Researcher: A tryptophan, right beside a phenylalanine, marks a loop at this site on flavodoxin from Bacillales. What should I know about the models?

Modeller: The structures and binding outcomes here are computer predictions, not measurements.

Researcher: The target sequence is: MRQEHIYLLFTNTGTLLTKAIRLYTKAEYNHVSLALDLELNEVYSFGRKHFRNPFWGGFVKERTEEGLFQNADCLIYAYAIDPKQSKKLKRALAFFKSRQNSYHYNFLGLFGVILNKPIQRSNAYFCSQFVASLLMEAEITSFNKPPELITPQDIQQIPGLISVYRGKIQDAV

The starting design, a 66-residue minibinder, is: EKLSKKEIDKALKFYRKGMKEYRKENNDSSEETIKRIEDDAKIFKKFLKKVDKKELLKYLALLFFQ

Co-folded model of the target and the binder:
């Protein structure tokens, strides 16, 4: 049986203010993305589409050499999947790609996480909600809570993840 | 500890400014978009009244700096 992998990319992105907040709160990573390759040519998540407007976001194919990723710390995990899981994942991802301009960033969902209330908004995801939803749709993993309550830290705790890189994202590719 | 009324009003003002910019850049003045923005503002205000300030700081990097 041919062995295929997907990759989970965890990053700490943002400004000097974001870095100060992260140090105070001791959060390891503030963002998670799904990558189809270790070279990070096919990286997908939900995030910002506009530099100065945090409420303007949606489905993004991430370019890790640019923008908020410059000088970002990252952690990459590999996860083995079978051909059925791969097919389901790619089908789900293709659906997002075909409608990419119809999606919004689910910023209210982040407040739902704080309040422990799953908040679903039509055509809206935050990064870990999106990744968790894809992994569940592809039958790659399951969670004990709905994707609207999944944080990057919850995804990091998936059993069977294999760490393949830790360091500056610039040095990973 | 809860956010003050002044802090909540600042957050809502920032949200409305950002969504006004969004609508201009996308040439989107449809009733559907305006209704979604106002519904989200109402929900946002309710959440801002309920969140603990220290918990909000804990998740701030997830909320605004992705």
């Amino acid at each position: 049986m041919r062995q295929e992998h997907i990759y989970l990319l965890f990053t700490n992105t943002g400004t000097l203010l974001t870095k100060a907040i992260r140090l105070y709160t001791k959060a390891e990573y503030n963002h998670v993305s799904l990558a189809l390759d270790l070279e990070l040519n096919e990286v997908y998540s939900f995030g910002r589409k506009h530099f100065r407007n945090p409420f303007w976001g949606g489905f993004v194919k991430e370019r890790t050499e640019e923008g908020l990723f410059q000088n970002a710390d990252c952690l990459i995990y590999a996860y083995a999947i079978d051909p059925k899981q791969s097919k389901k994942l790619k089908r789900a991802l293709a659906f997002f790609k075909s409608r990419q301009n119809s999606y919004h960033y689910n910023f209210l969902g982040l407040f739902g996480v704080i309040l422990n209330k799953p908040i679903q908004r039509s055509n809206a995801y935050f990064c870990s909600q999106f990744v968790a939803s894809l992994l569940m749709e592809a039958e790659i993993t399951s969670f004990n809570k709905p994707p609207e309550l999944i944080t990057p830290q919850d995804i990091q705790q998936i059993p069977g993840l294999i760490s393949v890189y830790r360091g500056k994202i610039q040095d990973a590719v | 500890e809860k956010l003050s009324k002044k802090e909540i009003d600042k957050a809502l003002k920032f949200y409305r400014k950002g969504m006004k910019e969004y609508r201009k850049e996308n040439n989107d003045s449809s009733e559907e978009t305006i209704k979604r923005i106002e519904d989200d503002a109402k929900i946002f205000k309710k959440f801002l009244k309920k969140v603990d300030k220290k918990e909000l700081l804990k998740y701030l990097a997830l909320l605004f700096f992705q």

Modeller: Its three helices face the target loop bearing Phe55 and Trp56 and a target helix carrying Phe107, Leu108 and Phe111. Each round edits the incumbent, the best design so far, and is judged against it.

Researcher: What does tyrosine in place of Phe47, in the binder's second helix, do?

Modeller: The ranking hardly moves, so the start stays. The ring keeps the target's Phe111, Leu115 and Ile119 but leaves Leu108. The added hydroxyl brings no apparent benefit.

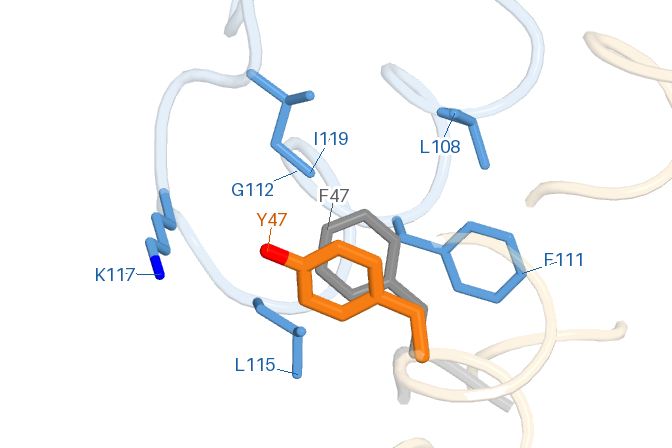
Tyrosine in place of Phe47 near target Phe111, Leu115 and Ile119, with the old side chain gray, the new orange and the target blue. Only one of the repeated predictions is pictured each time, with dashes for its possible hydrogen bonds; the discussion ignores those that don't recur across predictions.

Researcher: And tryptophan in place of Leu57, in the third helix?

Modeller: The predicted effect is neutral, and the edit is dropped. Leucine only grazes the target's Ile21 and Thr25, while tryptophan rests on Ile21 and Tyr24. More contact does not always help.

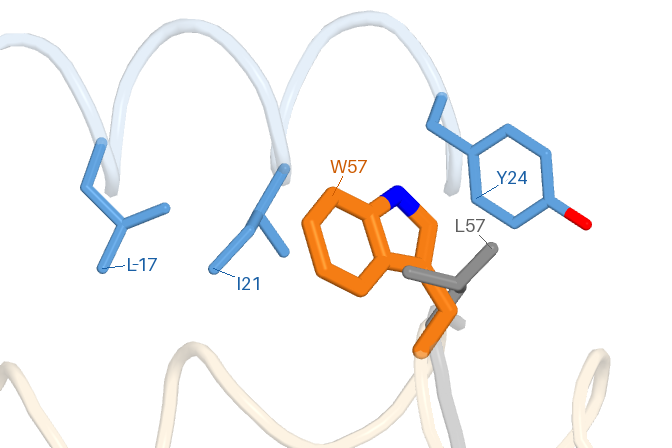
Tryptophan in place of Leu57, near target Ile21 and Tyr24.

Researcher: What about tyrosine in place of Phe14, alanine in place of Tyr22, proline in place of Phe47 and asparagine in place of Phe65?

Modeller: That set ranks far worse and is discarded. No reliable pose emerges, so the new contacts are unknown. Proline may disrupt the second helix, and alanine lacks the ring that covers the target's Trp56, but no edit is isolated.

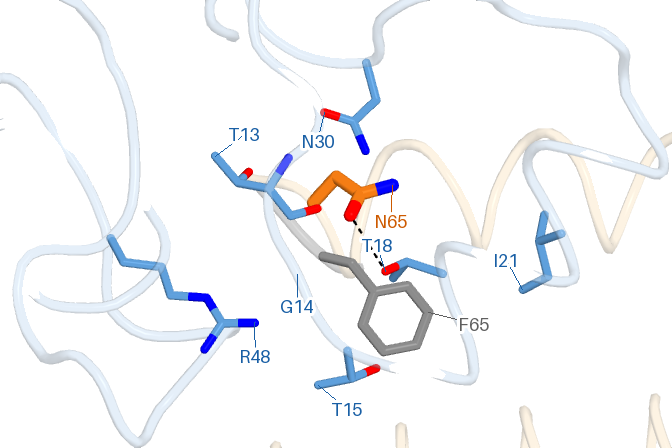
Asparagine in place of Phe65, with target Thr13, Thr18 and Asn30.

Researcher: How does histidine in place of Phe44, in the second helix, fare?

Modeller: It ranks about level, leaving the incumbent in place. Both rings lie against the target's Phe55, Phe107, Leu108 and Phe111, suggesting that this hydrophobic patch accepts a more polar ring.

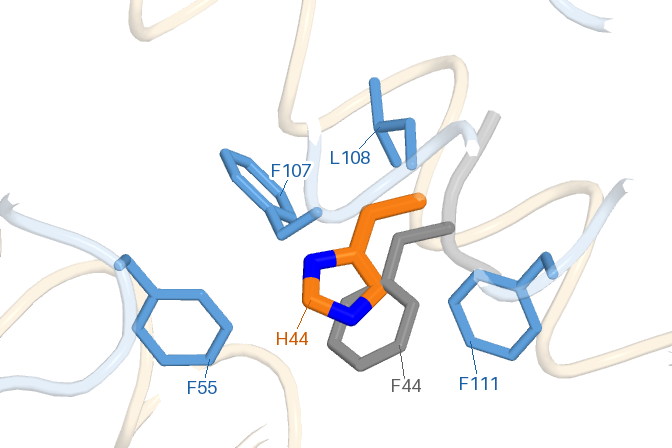
Histidine in place of Phe44, among target Phe55, Phe107, Leu108 and Phe111.

Researcher: And isoleucine in place of Arg36, earlier in that helix?

Modeller: Predicted binding is weaker, so arginine stays. It leans on the target's His104 and hydrogen-bonds to Ser122, whereas isoleucine holds no lasting contact. The shorter, branched side chain probably cannot reach this polar edge.

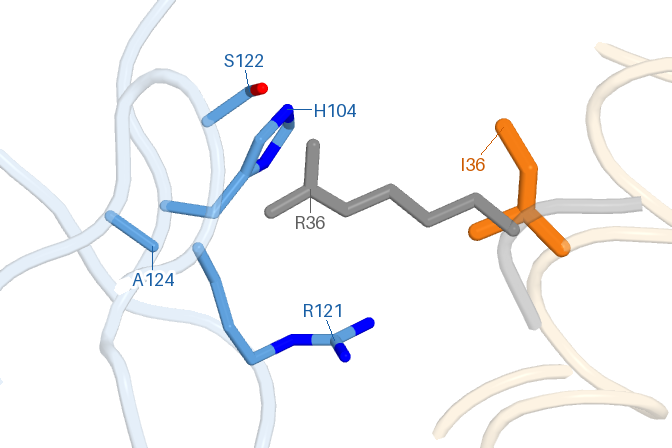
Isoleucine in place of Arg36, with target His104, Arg121 and Ser122.

Researcher: Take aspartate in place of Asn26, glutamate in place of Arg36, methionine in place of Leu56 and tyrosine in place of Phe65.

Modeller: The combination ranks lower and is set aside. Glu36 loses arginine's contacts, despite a charge that might suit the target's Arg121. Tyr65 gives up a backbone hydrogen bond to target Thr13. Met56 still touches target Phe111, and Asp26 stays peripheral. Either loss could contribute.

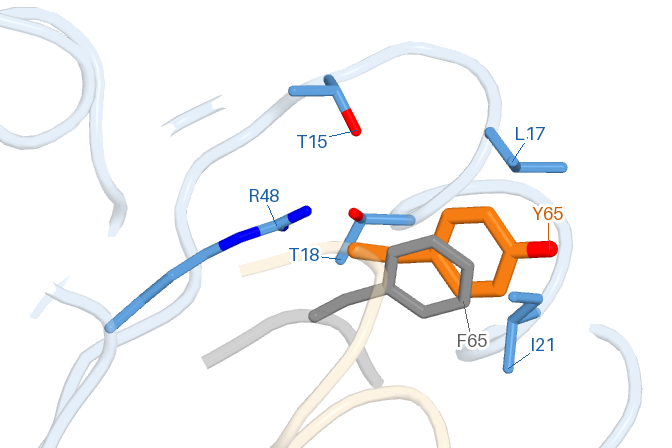
Tyrosine in place of Phe65, near target Thr18 and Arg48.

Researcher: What about asparagine in place of Phe65 alone, in the binder's tail?

Modeller: The predicted effect is positive, and this becomes the incumbent. Phenylalanine lies on the target's Thr18, with its backbone bonded to Thr13. Asparagine instead nestles against Thr18 and Asn30 and hydrogen-bonds to both. An amide, able to donate and accept, seems to suit these polar neighbours better.

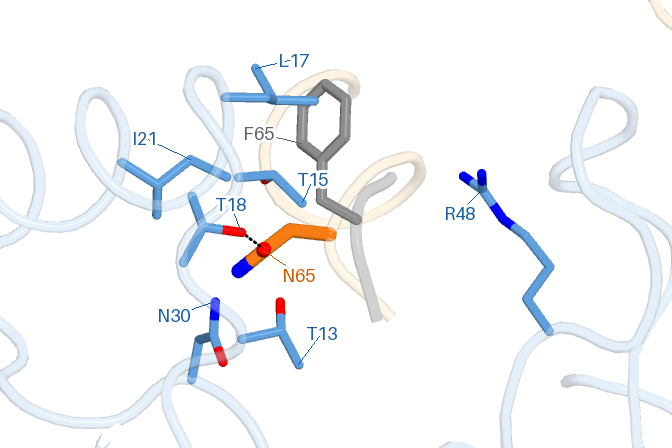
Asparagine in place of Phe65, beside target Thr18 and Asn30.

Researcher: And glycine in place of Asp40, in the second helix?

Modeller: It is predicted to destabilize the complex greatly, so aspartate remains. Aspartate forms a salt bridge with the target's Arg121 and touches Phe107 and Leu108. Glycine merely brushes Leu108 and Arg121. The lost charge pair is a likely cause, though glycine may also loosen the helix.

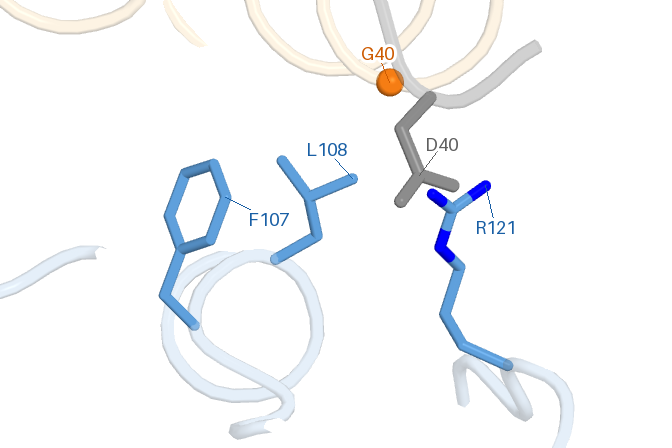
Glycine in place of Asp40, with target Phe107, Leu108 and Arg121.

Researcher: Consider glutamine in place of Glu25, glutamate in place of Asp39, arginine in place of Ala61 and methionine in place of Leu63.

Modeller: The design ranks far lower and is dropped, although Glu39 gains a salt bridge to the target's Arg121. Gln25 and Arg61 keep their target partners, Trp56 and Ile21. Met63 retains target Leu110 but loses Pro54 and Phe55, and binder Phe44 also leaves Phe55. A looser grip on that loop may be responsible.

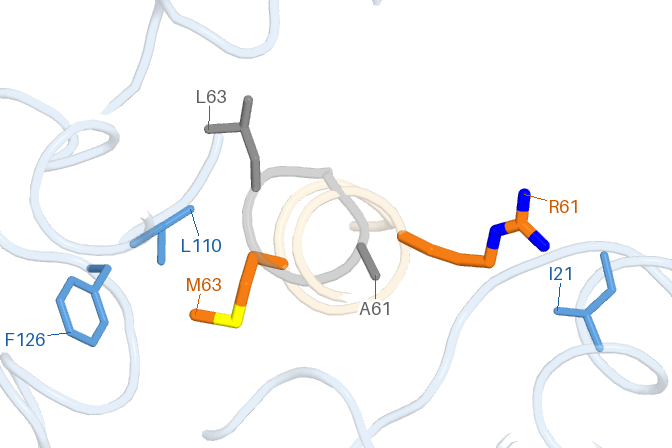
Methionine in place of Leu63 and arginine in place of Ala61, near target Leu110 and Ile21, with the old binder overlaid on the new pose.

Researcher: How about leucine in place of Phe14, serine in place of Gly18, phenylalanine in place of Leu48 and glutamate in place of Leu62?

Modeller: The predicted effect is strongly negative, and nothing carries forward. The pose is too uncertain to read. Leu62 ordinarily rests on the target's Leu110 and Ile114, unpromising company for a charge, but the other edits could matter too.

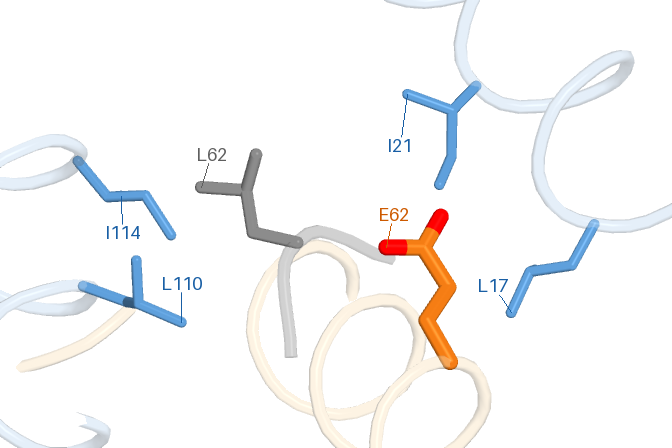
Glutamate in place of Leu62, laid onto the earlier pose near target Leu110 and Ile114.

Researcher: And tyrosine in place of Phe47, glutamate in place of Leu62, tyrosine in place of Phe64 and aspartate in place of Asn65?

Modeller: Predicted binding is much weaker, so the incumbent stands. Tyr47 keeps its contacts, and Tyr64 keeps a backbone bond to the target's Arg48. Glu62 loses target Ile114, while Asp65 trades hydrogen bonds with target Thr18 and Asn30 for one with Thr13. The acids are plausible culprits, though neither is tested alone.

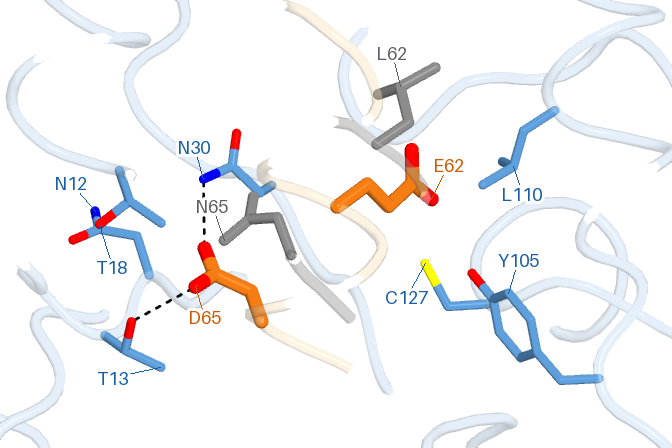
Aspartate in place of Asn65 and glutamate in place of Leu62, with target Thr13, Thr18 and Leu110.

Researcher: What follows from phenylalanine in place of Ile43, tryptophan in place of Leu63, arginine in place of Phe64 and tyrosine in place of Gln66?

Modeller: They rank much worse and are discarded. Phe43 stays on the target's Leu108, and Trp63 widens its contacts. However, Arg64 loses the backbone bond to target Arg48 and brings a like charge near it, while Tyr66 leaves target Tyr105 for Glu62 and its surroundings. Repulsion and a displaced tail may outweigh the gains.

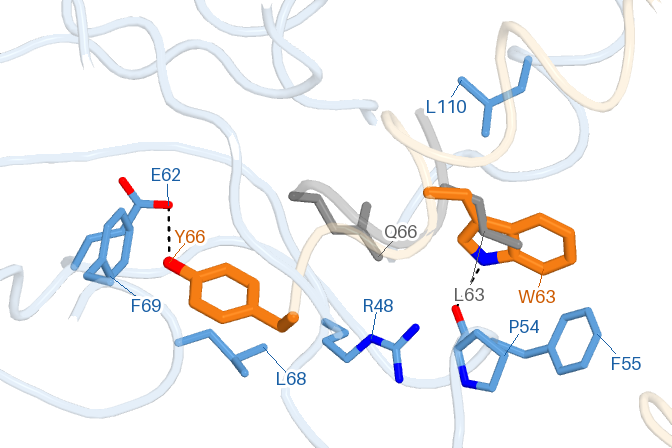
Tyrosine in place of Gln66 and tryptophan in place of Leu63, near target Arg48, Phe55 and Glu62, with the old binder overlaid on the new pose.

Researcher: Suppose we have isoleucine in place of Asn26, glutamine in place of Ile43, aspartate in place of Lys58 and isoleucine in place of Gln66.

Modeller: That is predicted to destabilize the complex severely and is not kept. The pose shifts. Ile66 abandons the target's Tyr105 for backbone bonds to Thr15 and Thr18, and Asp58 moves from target Tyr24 and Ile114 to Thr25. Gln43 keeps target Leu108, and Ile26 has no steady partner. The shift obscures individual effects.

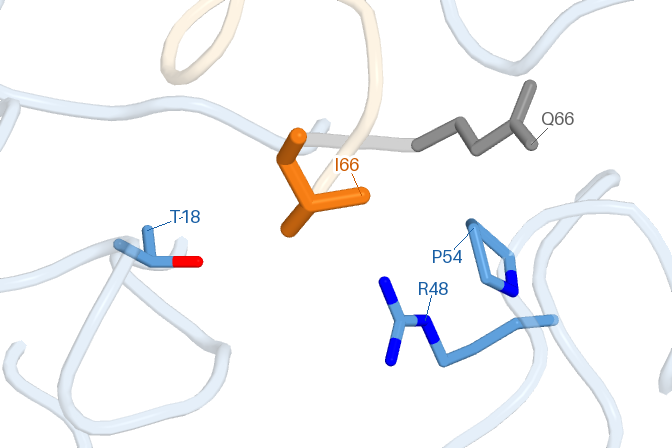
Isoleucine in place of Gln66, with target Thr18, Arg48 and Pro54 and the old binder overlaid on the new pose.

Researcher: And isoleucine in place of Phe64, at the end of the third helix?

Modeller: Predicted binding is essentially unchanged, so phenylalanine stays. Contact with the target's Pro54 goes, but the backbone bond to Arg48 survives. The ring appears dispensable.

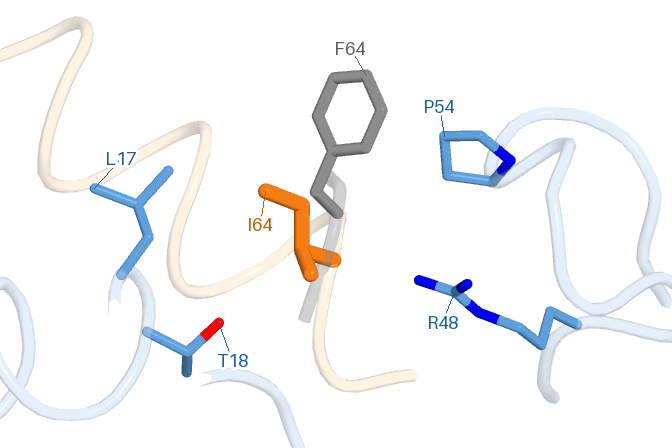
Isoleucine in place of Phe64, near target Arg48 and Pro54.

Researcher: What about methionine in place of Gly18, glycine in place of Tyr22, glutamine in place of Phe47 and methionine in place of Leu62?

Modeller: This set ranks higher and becomes the incumbent. In the first helix, Met18 keeps the backbone bond to the target's Asn53 and adds packing against Asn53, Pro54 and Phe55. Gly22 nearly lets go of target Trp56, but binder Met19, Arg23 and Asn26 now meet it. Gln47 retains target Phe111 and Ile119, while Met62 adds target Val113 to Leu110 and Ile114. The flexible methionines may fit these surfaces better, but the credit belongs to the set.

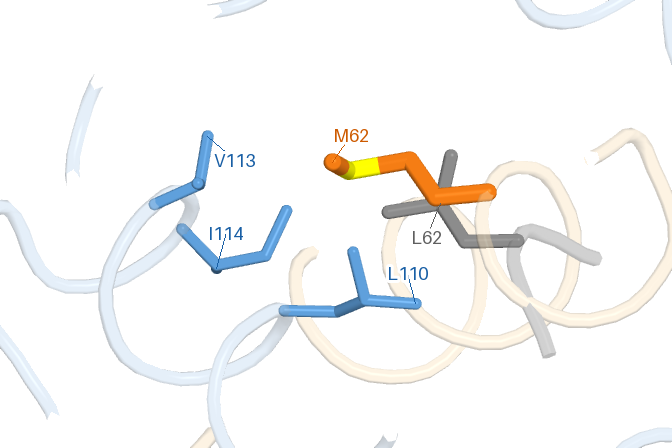
Methionine in place of Leu62, against target Leu110, Val113 and Ile114.

Researcher: And tryptophan in place of Met62?

Modeller: The ranking is much the same, so methionine remains. Tryptophan loses the target's Ile114, reaches Phe126 and Pro152, and hydrogen-bonds to the backbone of Asn30. There seems to be room for bulk, without a reward for it.

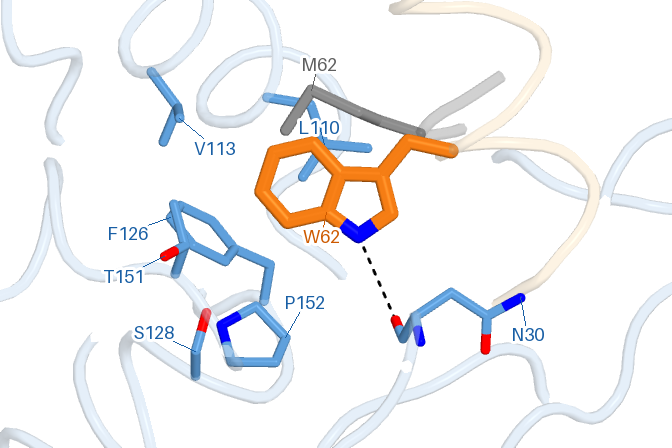
Tryptophan in place of Met62, near target Asn30, Phe126 and Pro152.

Researcher: How does aspartate in place of Phe44 fare?

Modeller: It ranks far worse and is dropped, yielding no dependable pose. Phenylalanine sits among the target's Phe55, Leu108 and Phe111. Since histidine is tolerated earlier, the likely problem is losing the ring and burying a negative charge.

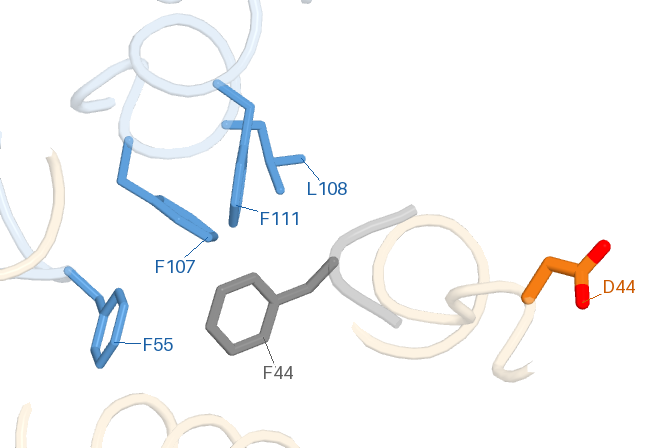
Aspartate in place of Phe44, laid onto the earlier pose among target Phe55, Leu108 and Phe111.

Researcher: And histidine in place of Arg36?

Modeller: There is no clear predicted effect, and arginine stays. Histidine loses the bonds to the target's Ser122 but still meets His104, unlike isoleucine or glutamate. That contact may be what counts, and removing a like charge near target Arg121 may also compensate.

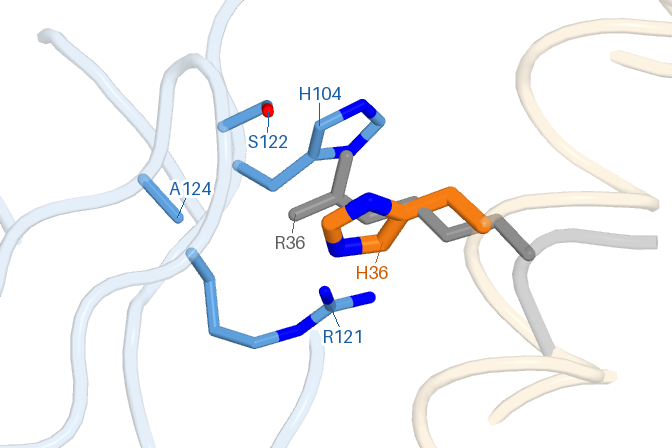
Histidine in place of Arg36, with target His104, Arg121 and Ser122.

Researcher: What about lysine in place of Tyr15, valine in place of Glu55, isoleucine in place of Leu57 and isoleucine in place of Leu60?

Modeller: Predicted binding is far weaker, and the incumbent holds. Lys15 still touches the target's Phe55 and Phe107, but brings a charge to those rings. Val55 nearly loses target Ile114, Ile57 leaves target Tyr24, and position 60 remains without a steady partner. These beta-branched residues might also strain the third helix. The causes cannot be separated.

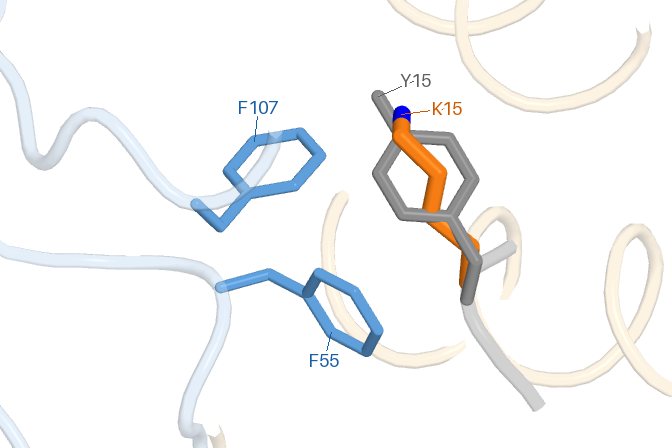
Lysine in place of Tyr15, beside target Phe55 and Phe107.

Researcher: Which design is best overall?

Modeller: The one carrying Met18, Gly22, Gln47, Met62 and Asn65. It ranks far better than the start, with a confidently predicted interface.

Its sequence is: EKLSKKEIDKALKFYRKMMKEGRKENNDSSEETIKRIEDDAKIFKKQLKKVDKKELLKYLAMLFNQ

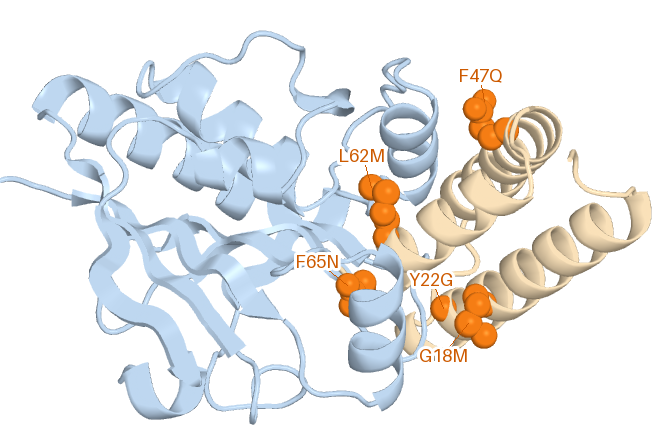
The final complex, with the target pale blue, the binder pale orange and the side chains that differ from the start as orange spheres.

Researcher: So what does this target want from a binder?

Modeller: The predictions favor covering the target's Phe55 and the hydrophobic helix beside it. That means a ring at binder position 44, supported by Phe14, Tyr15, Met18 and Leu63, and a nonpolar side chain at 62, though the evidence for these supporting positions comes largely from combined edits. At the polar edges, they favor Asp40 opposite the target's Arg121, arginine or histidine at 36 against target His104, and Asn65 beside target Thr18 and Asn30. Positions 47 and 64 allow some variety.

They argue against aspartate at 44, glycine at 40 and isoleucine at 36, and less certainly against charges at 15, 62, 64 or 65, or replacing Gln66. Extra bulk at 57 or 62 brings no predicted gain.